Biochemist: The target is a cytoplasmic protein from a candidate division WOR-3 bacterium, possibly one domain of it, and the binder is an 84-residue minibinder.
Target sequence: MKKVALFTFNTDPVAFAHALLNAIEMRAKGWDAKVVIEGDSVKFVSLLRNETKPFADVWRRARDTGAIDCVCKACARKAGVEPAAIEQDLMLCSEMNGHPSMARFMEQGYEVVVV
Starting binder sequence: GEEEELEEITEEDLEELLEELEKILAETKGSEEAIEEYIARVARRLKRSKNPNLYYRFRDHARKQFRKHPGEQRRKYIQALNDQ

A model of the two together, with the target as the first chain:
């Protein structure tokens, strides 16, 4: 079984949506695939709550399938989206100076992909 | 000052913690506050242990169990994890 952690940094909504779509597909294939939301891409946690936004449906599917591992806590606080993450039942990761650790995922057997 | 040694938590200990979580989540008359307190206590204990990566194994298994519950209960249990 493949284990993949997709770390999102890109602020392009198409790039973000493709990370989500790939994670959804990987999980449908039985892989342990997760998305970790970092950097300025944390803005999508707030923006895509609006169901009229492009890719809001993809965001909802990713959340509903359990594909979202966590949101960077430091990044979410800086961008003011921590309440939005909490409201949507998302985990916050802060194990590496307030940020998610790629090394932790590698130690846990995940291939890390940066988007 | 005094040096504190971190608690060593084994794979067997983690399994027992997860079994207890499953048990209290299945109780029909269980207190939500007691469940939240258990989740918070275990999360804090794991994060402060010699092997804090066990927290992520607990978290991931717990989240799977939480998905069997109504959204309001699930949110409270997830928040108990996030508050640690």
């Amino acid at each position: 079984m493949k284990k993949v952690a997709l770390f999102t940094f890109n602020t392009d909504p198409v790039a973000f949506a493709h990370a989500l779509l790939n994670a959804i597909e990987m999980r449908a294939k039985g892989w342990d695939a997760k998305v970790v939301i970092e950097g300025d891409s944390v803005k999508f946690v707030s923006l895509l709550r609006n169901e009229t936004k492009p890719f809001a449906d993809v965001w909802r599917r990713a959340r509903d399938t359990g594909a979202i591992d966590c949101v960077c806590k430091a990044c979410a606080r800086k961008a003011g989206v921590e309440p939005a993450a909490i409201e949507q039942d998302l985990m916050l990761c802060s194990e590496m100076n307030g940020h998610p650790s790629m090394a932790r995922f590698m130690e846990q057997g995940y291939e890390v992909v940066v988007v | 000052g005094e040096e504190e040694e971190l608690e060593e938590i084994t794979e067997e200990d983690l399994e027992e913690l997860l079994e207890e979580l499953e048990k209290i989540l299945a109780e029909t008359k269980g207190s939500e506050e007691a469940i939240e307190e258990y989740i918070a206590r275990v999360a804090r204990r794991l994060k402060r242990s010699k092997n804090p990566n066990l927290y992520y194994r607990f978290r991931d298994h717990a989240r799977k169990q939480f998905r069997k519950h109504p959204g309001e209960q699930r949110r409270k249990y997830i928040q108990a994890l996030n508050d640690q």

Structural biologist: Keep in mind that the structures and the verdicts on binding are all computed, and no experiment stands behind them.

Biochemist: The first candidate is D60A, in helix 3 of the binder. Is it a stronger binder than the starting design?

Structural biologist: No, it is predicted to be much weaker, so the starting design remains the incumbent. D60 forms a salt bridge with the target's K34, although it also sits near the target's D69, a like charge. Alanine has no charge to offer K34, which probably accounts for much of the loss. The model no longer places the binder with confidence, so there are no new contacts to read.

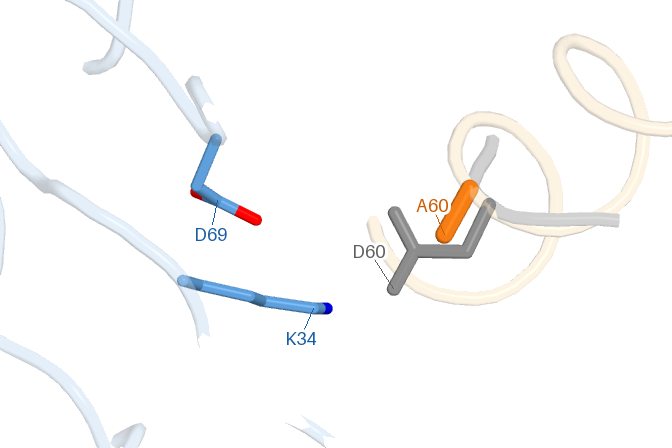
Close-up of D60A laid onto the earlier design's pose, with the old side chain in gray, the new one in orange and target residues K34 and D69 in blue. The close-ups each come from a single predicted structure, whose polar contacts are dashed; a bond that most other predictions lack is treated as absent in the text.

Biochemist: Next is N53L, also in helix 3. Does it raise, lower, or preserve binding to the target?

Structural biologist: It is predicted to raise it, and N53L becomes the incumbent. N53 makes only marginal contact with the target's R104, E107 and Q108. L53 packs against R104 and Q108 instead. A likely reason is that leucine's larger, apolar side chain can rest on the carbon-rich parts of those two long residues, where the small polar asparagine gains little.

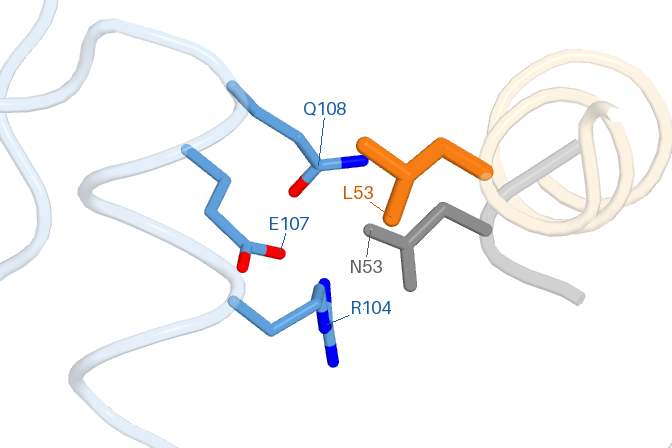
Close-up of N53L with target residues R104, E107 and Q108.

Biochemist: With leucine now at 53, the next candidate is L53M. Does it improve binding?

Structural biologist: No, the prediction is that it makes binding worse, and L53 stays. Methionine is also apolar, and it packs against the same two target residues, R104 and Q108. The listed contacts therefore don't explain the drop. Methionine is the more flexible side chain, which may cost something on binding, but that is only a guess.

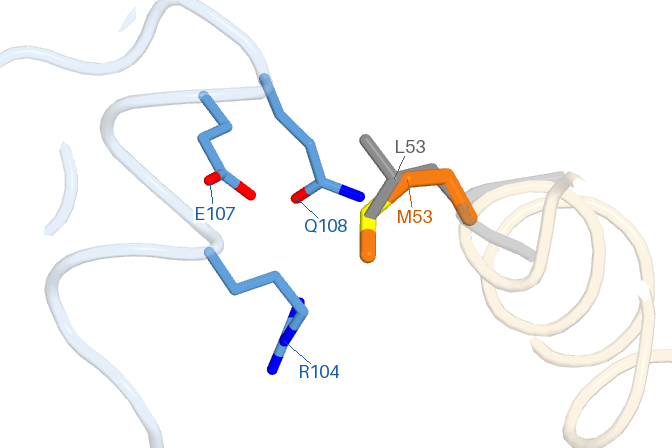
Close-up of L53M with target residues R104, E107 and Q108.

Biochemist: And L53R at the same position: helps, hurts, or neutral?

Structural biologist: Hurts, according to the prediction, so L53 is kept again. The packing on R104 and Q108 disappears, and R53 has only slight contact with E107 and Q108. Arginine could in principle pair with the acidic E107, but no salt bridge appears in the model. It also brings a positive charge into the neighborhood of the target's R104, which probably doesn't help.

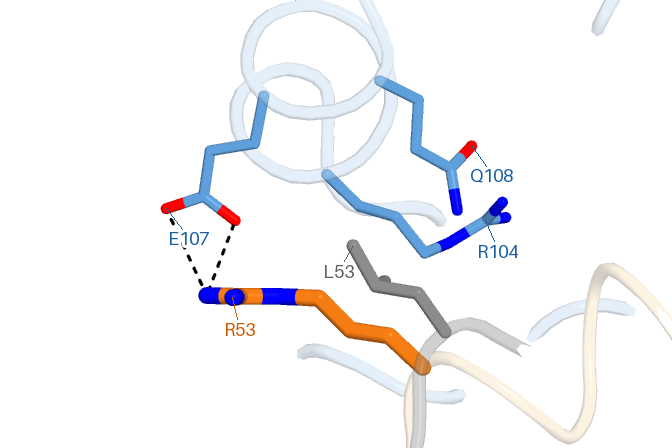
Close-up of L53R with target residues R104, E107 and Q108.

Biochemist: One turn further along helix 3 is Y56E. Is this candidate a stronger binder than the incumbent?

Structural biologist: No, it is predicted to be far weaker, and Y56 stays. The tyrosine packs on the target's R104. On charge alone, glutamate might look like a reasonable partner for an arginine, yet the model finds no pose it trusts. The inference is that the broad aromatic surface over R104 matters more here than an opposite charge.

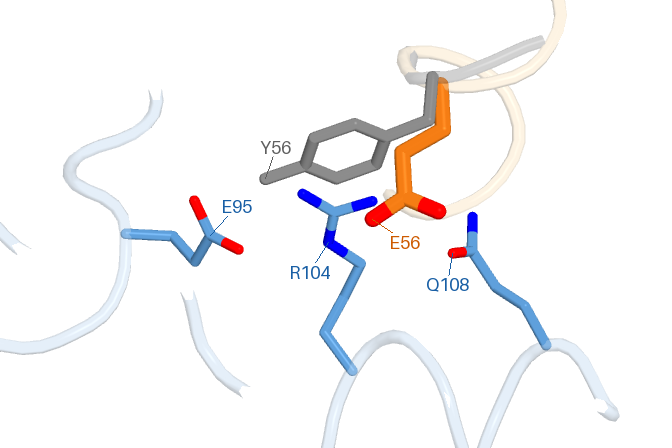
Close-up of Y56E laid onto the earlier design's pose, with target residues E95, R104 and Q108.

Biochemist: Moving to helix 4, consider R75H. Does it raise, lower, or preserve binding?

Structural biologist: It is predicted to raise it, and the incumbent now carries H75 along with L53. R75 has only loose contact with the target's I86, E87 and D89. H75 packs on I86 and hydrogen-bonds to D89, so the smaller, polar ring seems to suit this mixed patch better. Other contacts shift too. The binder's R67 gains a hydrogen bond to the backbone of the target's R63, while R74 loses its packing on D89. The gain can't be assigned to the histidine's own contacts alone.

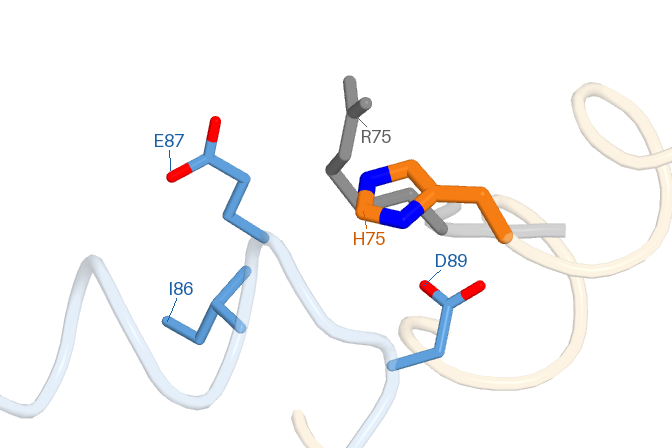
Close-up of R75H with target residues I86, E87 and D89.

Biochemist: Now R67H, back in helix 3. Does it improve binding?

Structural biologist: No, it is predicted to make binding worse, and R67 is retained. R67 hydrogen-bonds to the backbone of the target's R63 and D64, whereas H67 makes no lasting contact with the target. Histidine is shorter, so it probably can't reach. The binder's own R63 also loses its hydrogen bonds to the backbone of I68 and D69, so the damage may not be confined to position 67.

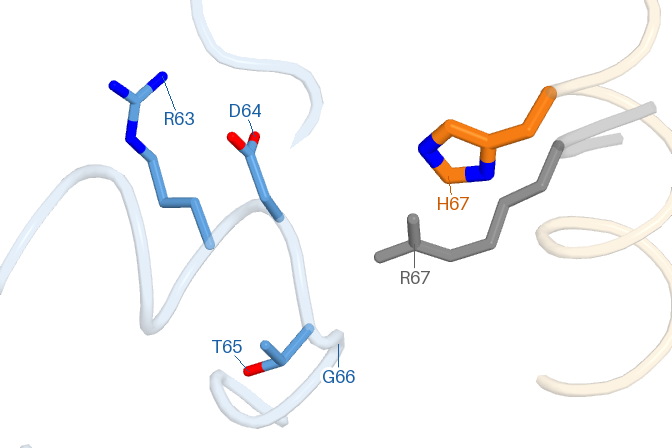
Close-up of R67H with target residues R63, D64, T65 and G66.

Biochemist: Rate R59Y, in the middle of helix 3: helps, hurts, or neutral?

Structural biologist: Hurts, and severely, in the prediction. The incumbent keeps R59, which forms a salt bridge with the target's D69 and packs on M91, despite having the like charges of K34 and R104 nearby. Tyrosine can't replace that salt bridge. The modelled binder settles in a different pose, where Y59 packs on K43 and L47 instead.

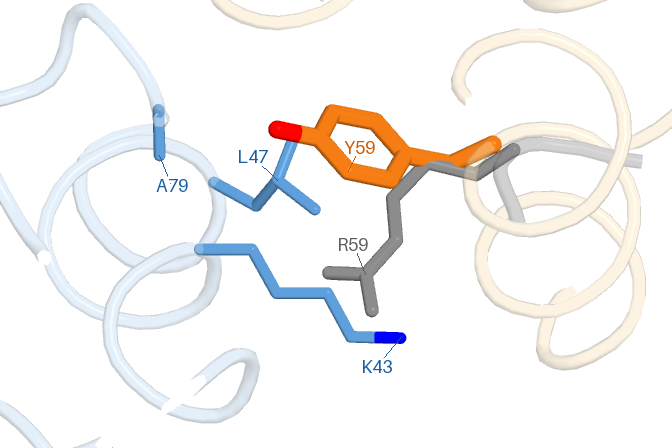
Close-up of R59Y, with the old binder laid onto the new pose and target residues K43, L47 and A79.

Biochemist: Perhaps a larger aromatic behaves differently. Is the R59W variant a stronger binder than the incumbent?

Structural biologist: No, it is predicted to be far weaker, and R59 remains. This time the model doesn't commit to any pose, so the new contacts can't be described. Like tyrosine, tryptophan lacks the positive charge that pairs with D69. That shared loss is the simplest explanation for both results.

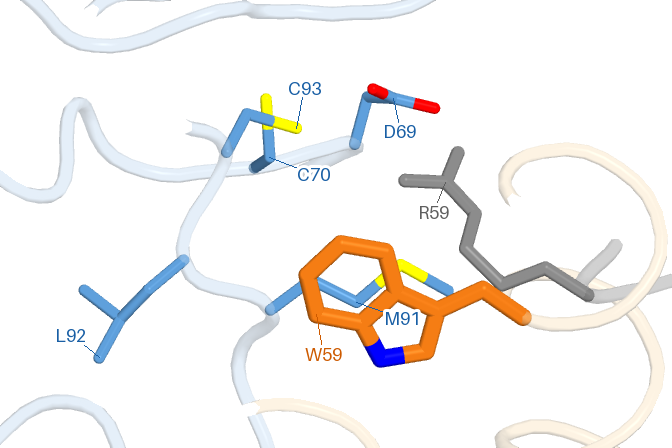
Close-up of R59W with target residues D69, C70, M91, L92 and C93.

Biochemist: Consider N82V, near the end of helix 4. Does it raise, lower, or preserve binding?

Structural biologist: It is predicted to lower it sharply, so N82 stays. N82 hydrogen-bonds to the backbone of the target's L90 and L92 and packs on M91. V82 keeps the packing but has no polar group to make those hydrogen bonds. R74 and H75 each pick up a contact elsewhere, on D89 and the backbone of I86, but this evidently doesn't compensate. The lost hydrogen bonds are the likely cause.

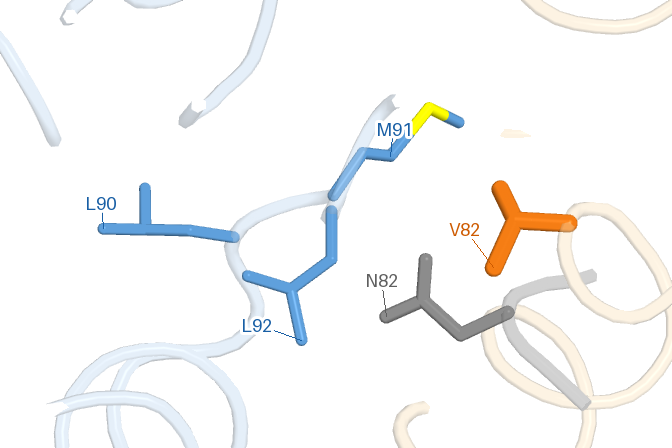
Close-up of N82V with target residues L90, M91 and L92.

Biochemist: Next door is L81F. Does it improve binding?

Structural biologist: No, the prediction is that binding gets worse, and L81 is kept. Leucine and phenylalanine both pack on the target's M91, so the difference lies around them. H75 gains contacts with I86 and E87, but R67 loses its hydrogen bond to the backbone of the target's R63, Q79 its packing on I86, and N82 its hydrogen bond to the backbone of L90. The bulkier ring may be pushing its neighbors out of place.

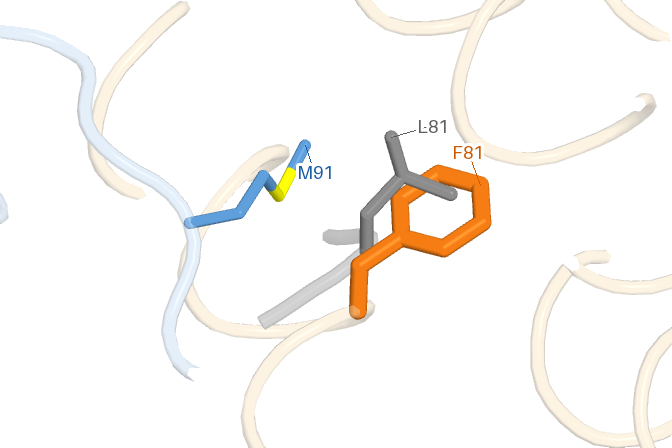
Close-up of L81F with target residue M91.

Biochemist: Back in helix 3, rate R63I on the binder: helps, hurts, or neutral?

Structural biologist: Helps, by the prediction, and the incumbent now carries L53, I63 and H75. R63 hydrogen-bonds to the backbone of the target's I68 and D69 and packs on M91. I63 gives up the hydrogen bonds and keeps the packing. Apparently an apolar side chain against M91 is worth more here than those polar contacts, perhaps because the arginine's charge is costly to bury.

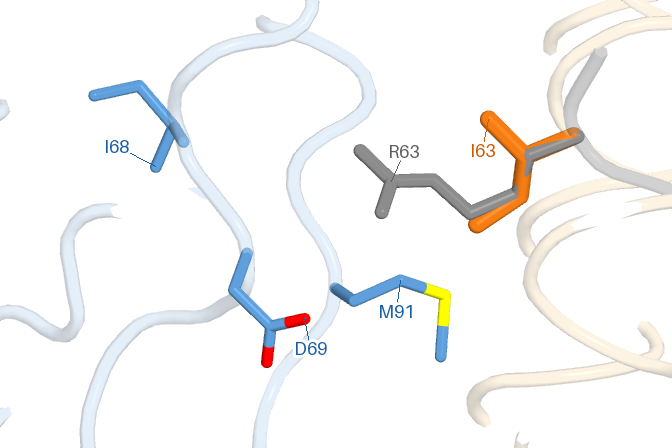
Close-up of R63I with target residues I68, D69 and M91.

Biochemist: Position 60 comes up again, now as D60Y. Is this candidate a stronger binder than the incumbent?

Structural biologist: No, it is predicted to be much weaker, and D60 stays. Y60 does pack on the target's K34, but it can't form the salt bridge that aspartate makes there. Nearby, L53 and Y56 gain packing on E95, and Y56 also on C93, while R59 loses its salt bridge with D69. New packing doesn't make up for the loss of paired charges, it seems.

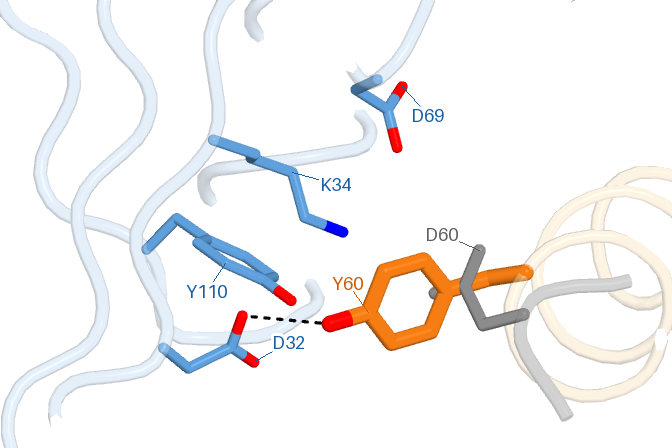
Close-up of D60Y with target residues D32, K34, D69 and Y110.

Biochemist: Consider V42A, in helix 2. Does it raise, lower, or preserve binding?

Structural biologist: It is predicted to preserve it, so the incumbent stands unchanged. Neither valine nor alanine has a steady contact with the target at this position. Trimming the side chain therefore leaves the modelled interface without any direct loss.

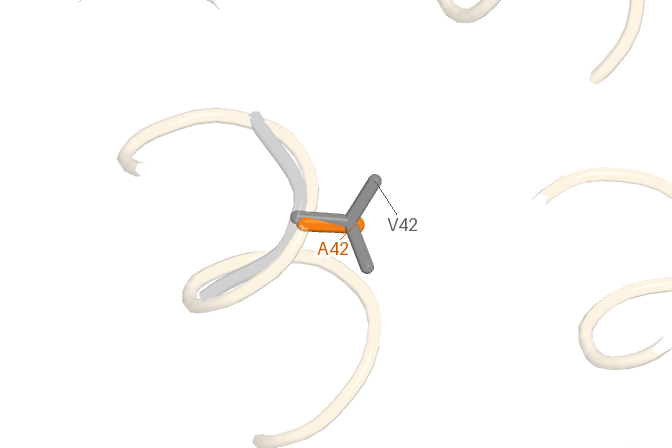
Close-up of V42A, where no target residue is near enough to be drawn.

Biochemist: Then K23R, in helix 1. Does it improve binding?

Structural biologist: No, it's predicted to be roughly neutral, and K23 is kept. The substitution retains the positive charge, and neither side chain has a steady contact with the target.

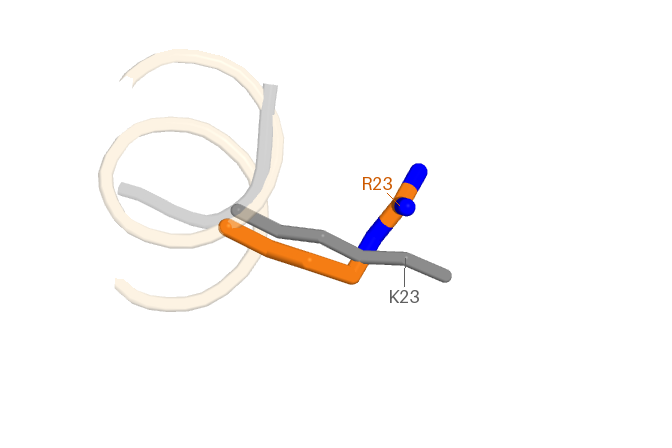
Close-up of K23R, where no target residue is near enough to be drawn.

Biochemist: Rate T28V, in a loop: helps, hurts, or neutral?

Structural biologist: Neutral, as predicted, so T28 remains. Valine is close to threonine in size but lacks its hydroxyl. With no steady target contact before or after, that lost polarity has nothing to act on across the interface.

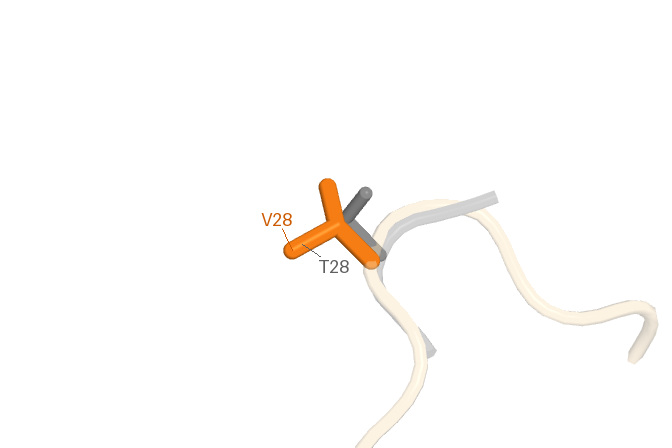
Close-up of T28V, where no target residue is near enough to be drawn.

Biochemist: And E19A, in helix 1: is this variant a stronger binder than the incumbent?

Structural biologist: No, it is predicted to be equivalent, and E19 stays. The substitution removes a negative charge, but at a position that has no steady contact with the target in either version.

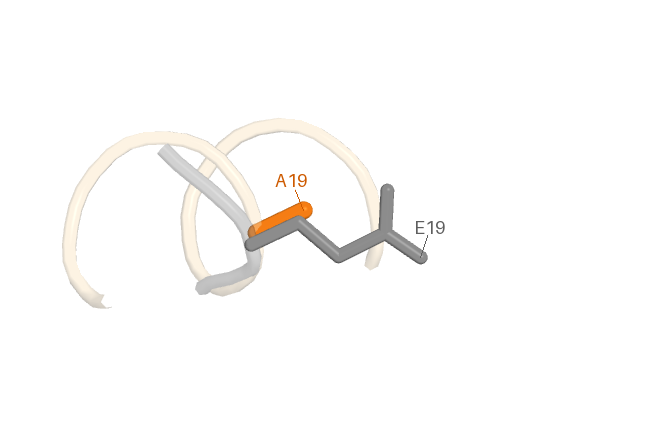
Close-up of E19A, where no target residue is near enough to be drawn.

Biochemist: Where does that leave the design?

Structural biologist: The best design is the start plus N53L+R63I+R75H. It is predicted to bind far better than the start, with a confidently modelled interface.
Final binder sequence: GEEEELEEITEEDLEELLEELEKILAETKGSEEAIEEYIARVARRLKRSKNPLLYYRFRDHAIKQFRKHPGEQRHKYIQALNDQ

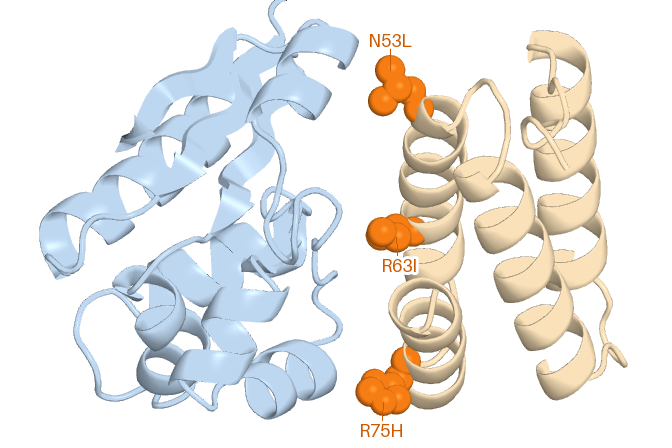
The whole final complex, with the target in pale blue, the binder in pale orange and the side chains that differ from the start as orange spheres.

Biochemist: So what does this target want from a binder?

Structural biologist: The predictions favor two neighboring helices, 3 and 4, carrying the interface, with charges placed precisely. At 60, keep an aspartate for the target's K34; both alanine and tyrosine fare far worse. At 59, keep an arginine for D69, since neither aromatic tried can stand in for it.

Biochemist: And the less polar positions?

Structural biologist: Position 56 favors tyrosine over glutamate against R104. Position 53 favors leucine over asparagine, methionine or arginine, though the contacts don't show why methionine falls short. Around M91, isoleucine at 63 and leucine at 81 do best among the residues tried, and phenylalanine at 81 is a step down.

Biochemist: What about hydrogen bonds?

Structural biologist: They depend on the site. N82 should stay, because its bonds to the backbone of L90 and L92 appear valuable. Arginine at 67 is favored over histidine, with the caution that other contacts changed in that candidate too. Histidine at 75 suits I86 and D89, with a similar caution. At 63, by contrast, backbone hydrogen bonds proved dispensable in the model.

Biochemist: And what should be avoided?

Structural biologist: Avoid removing the charges at 59 and 60, or trading N82's polar group for an apolar one. Don't expect much from positions that never reach the target either: the single substitutions tried at 19, 23, 28 and 42 are all predicted to change almost nothing.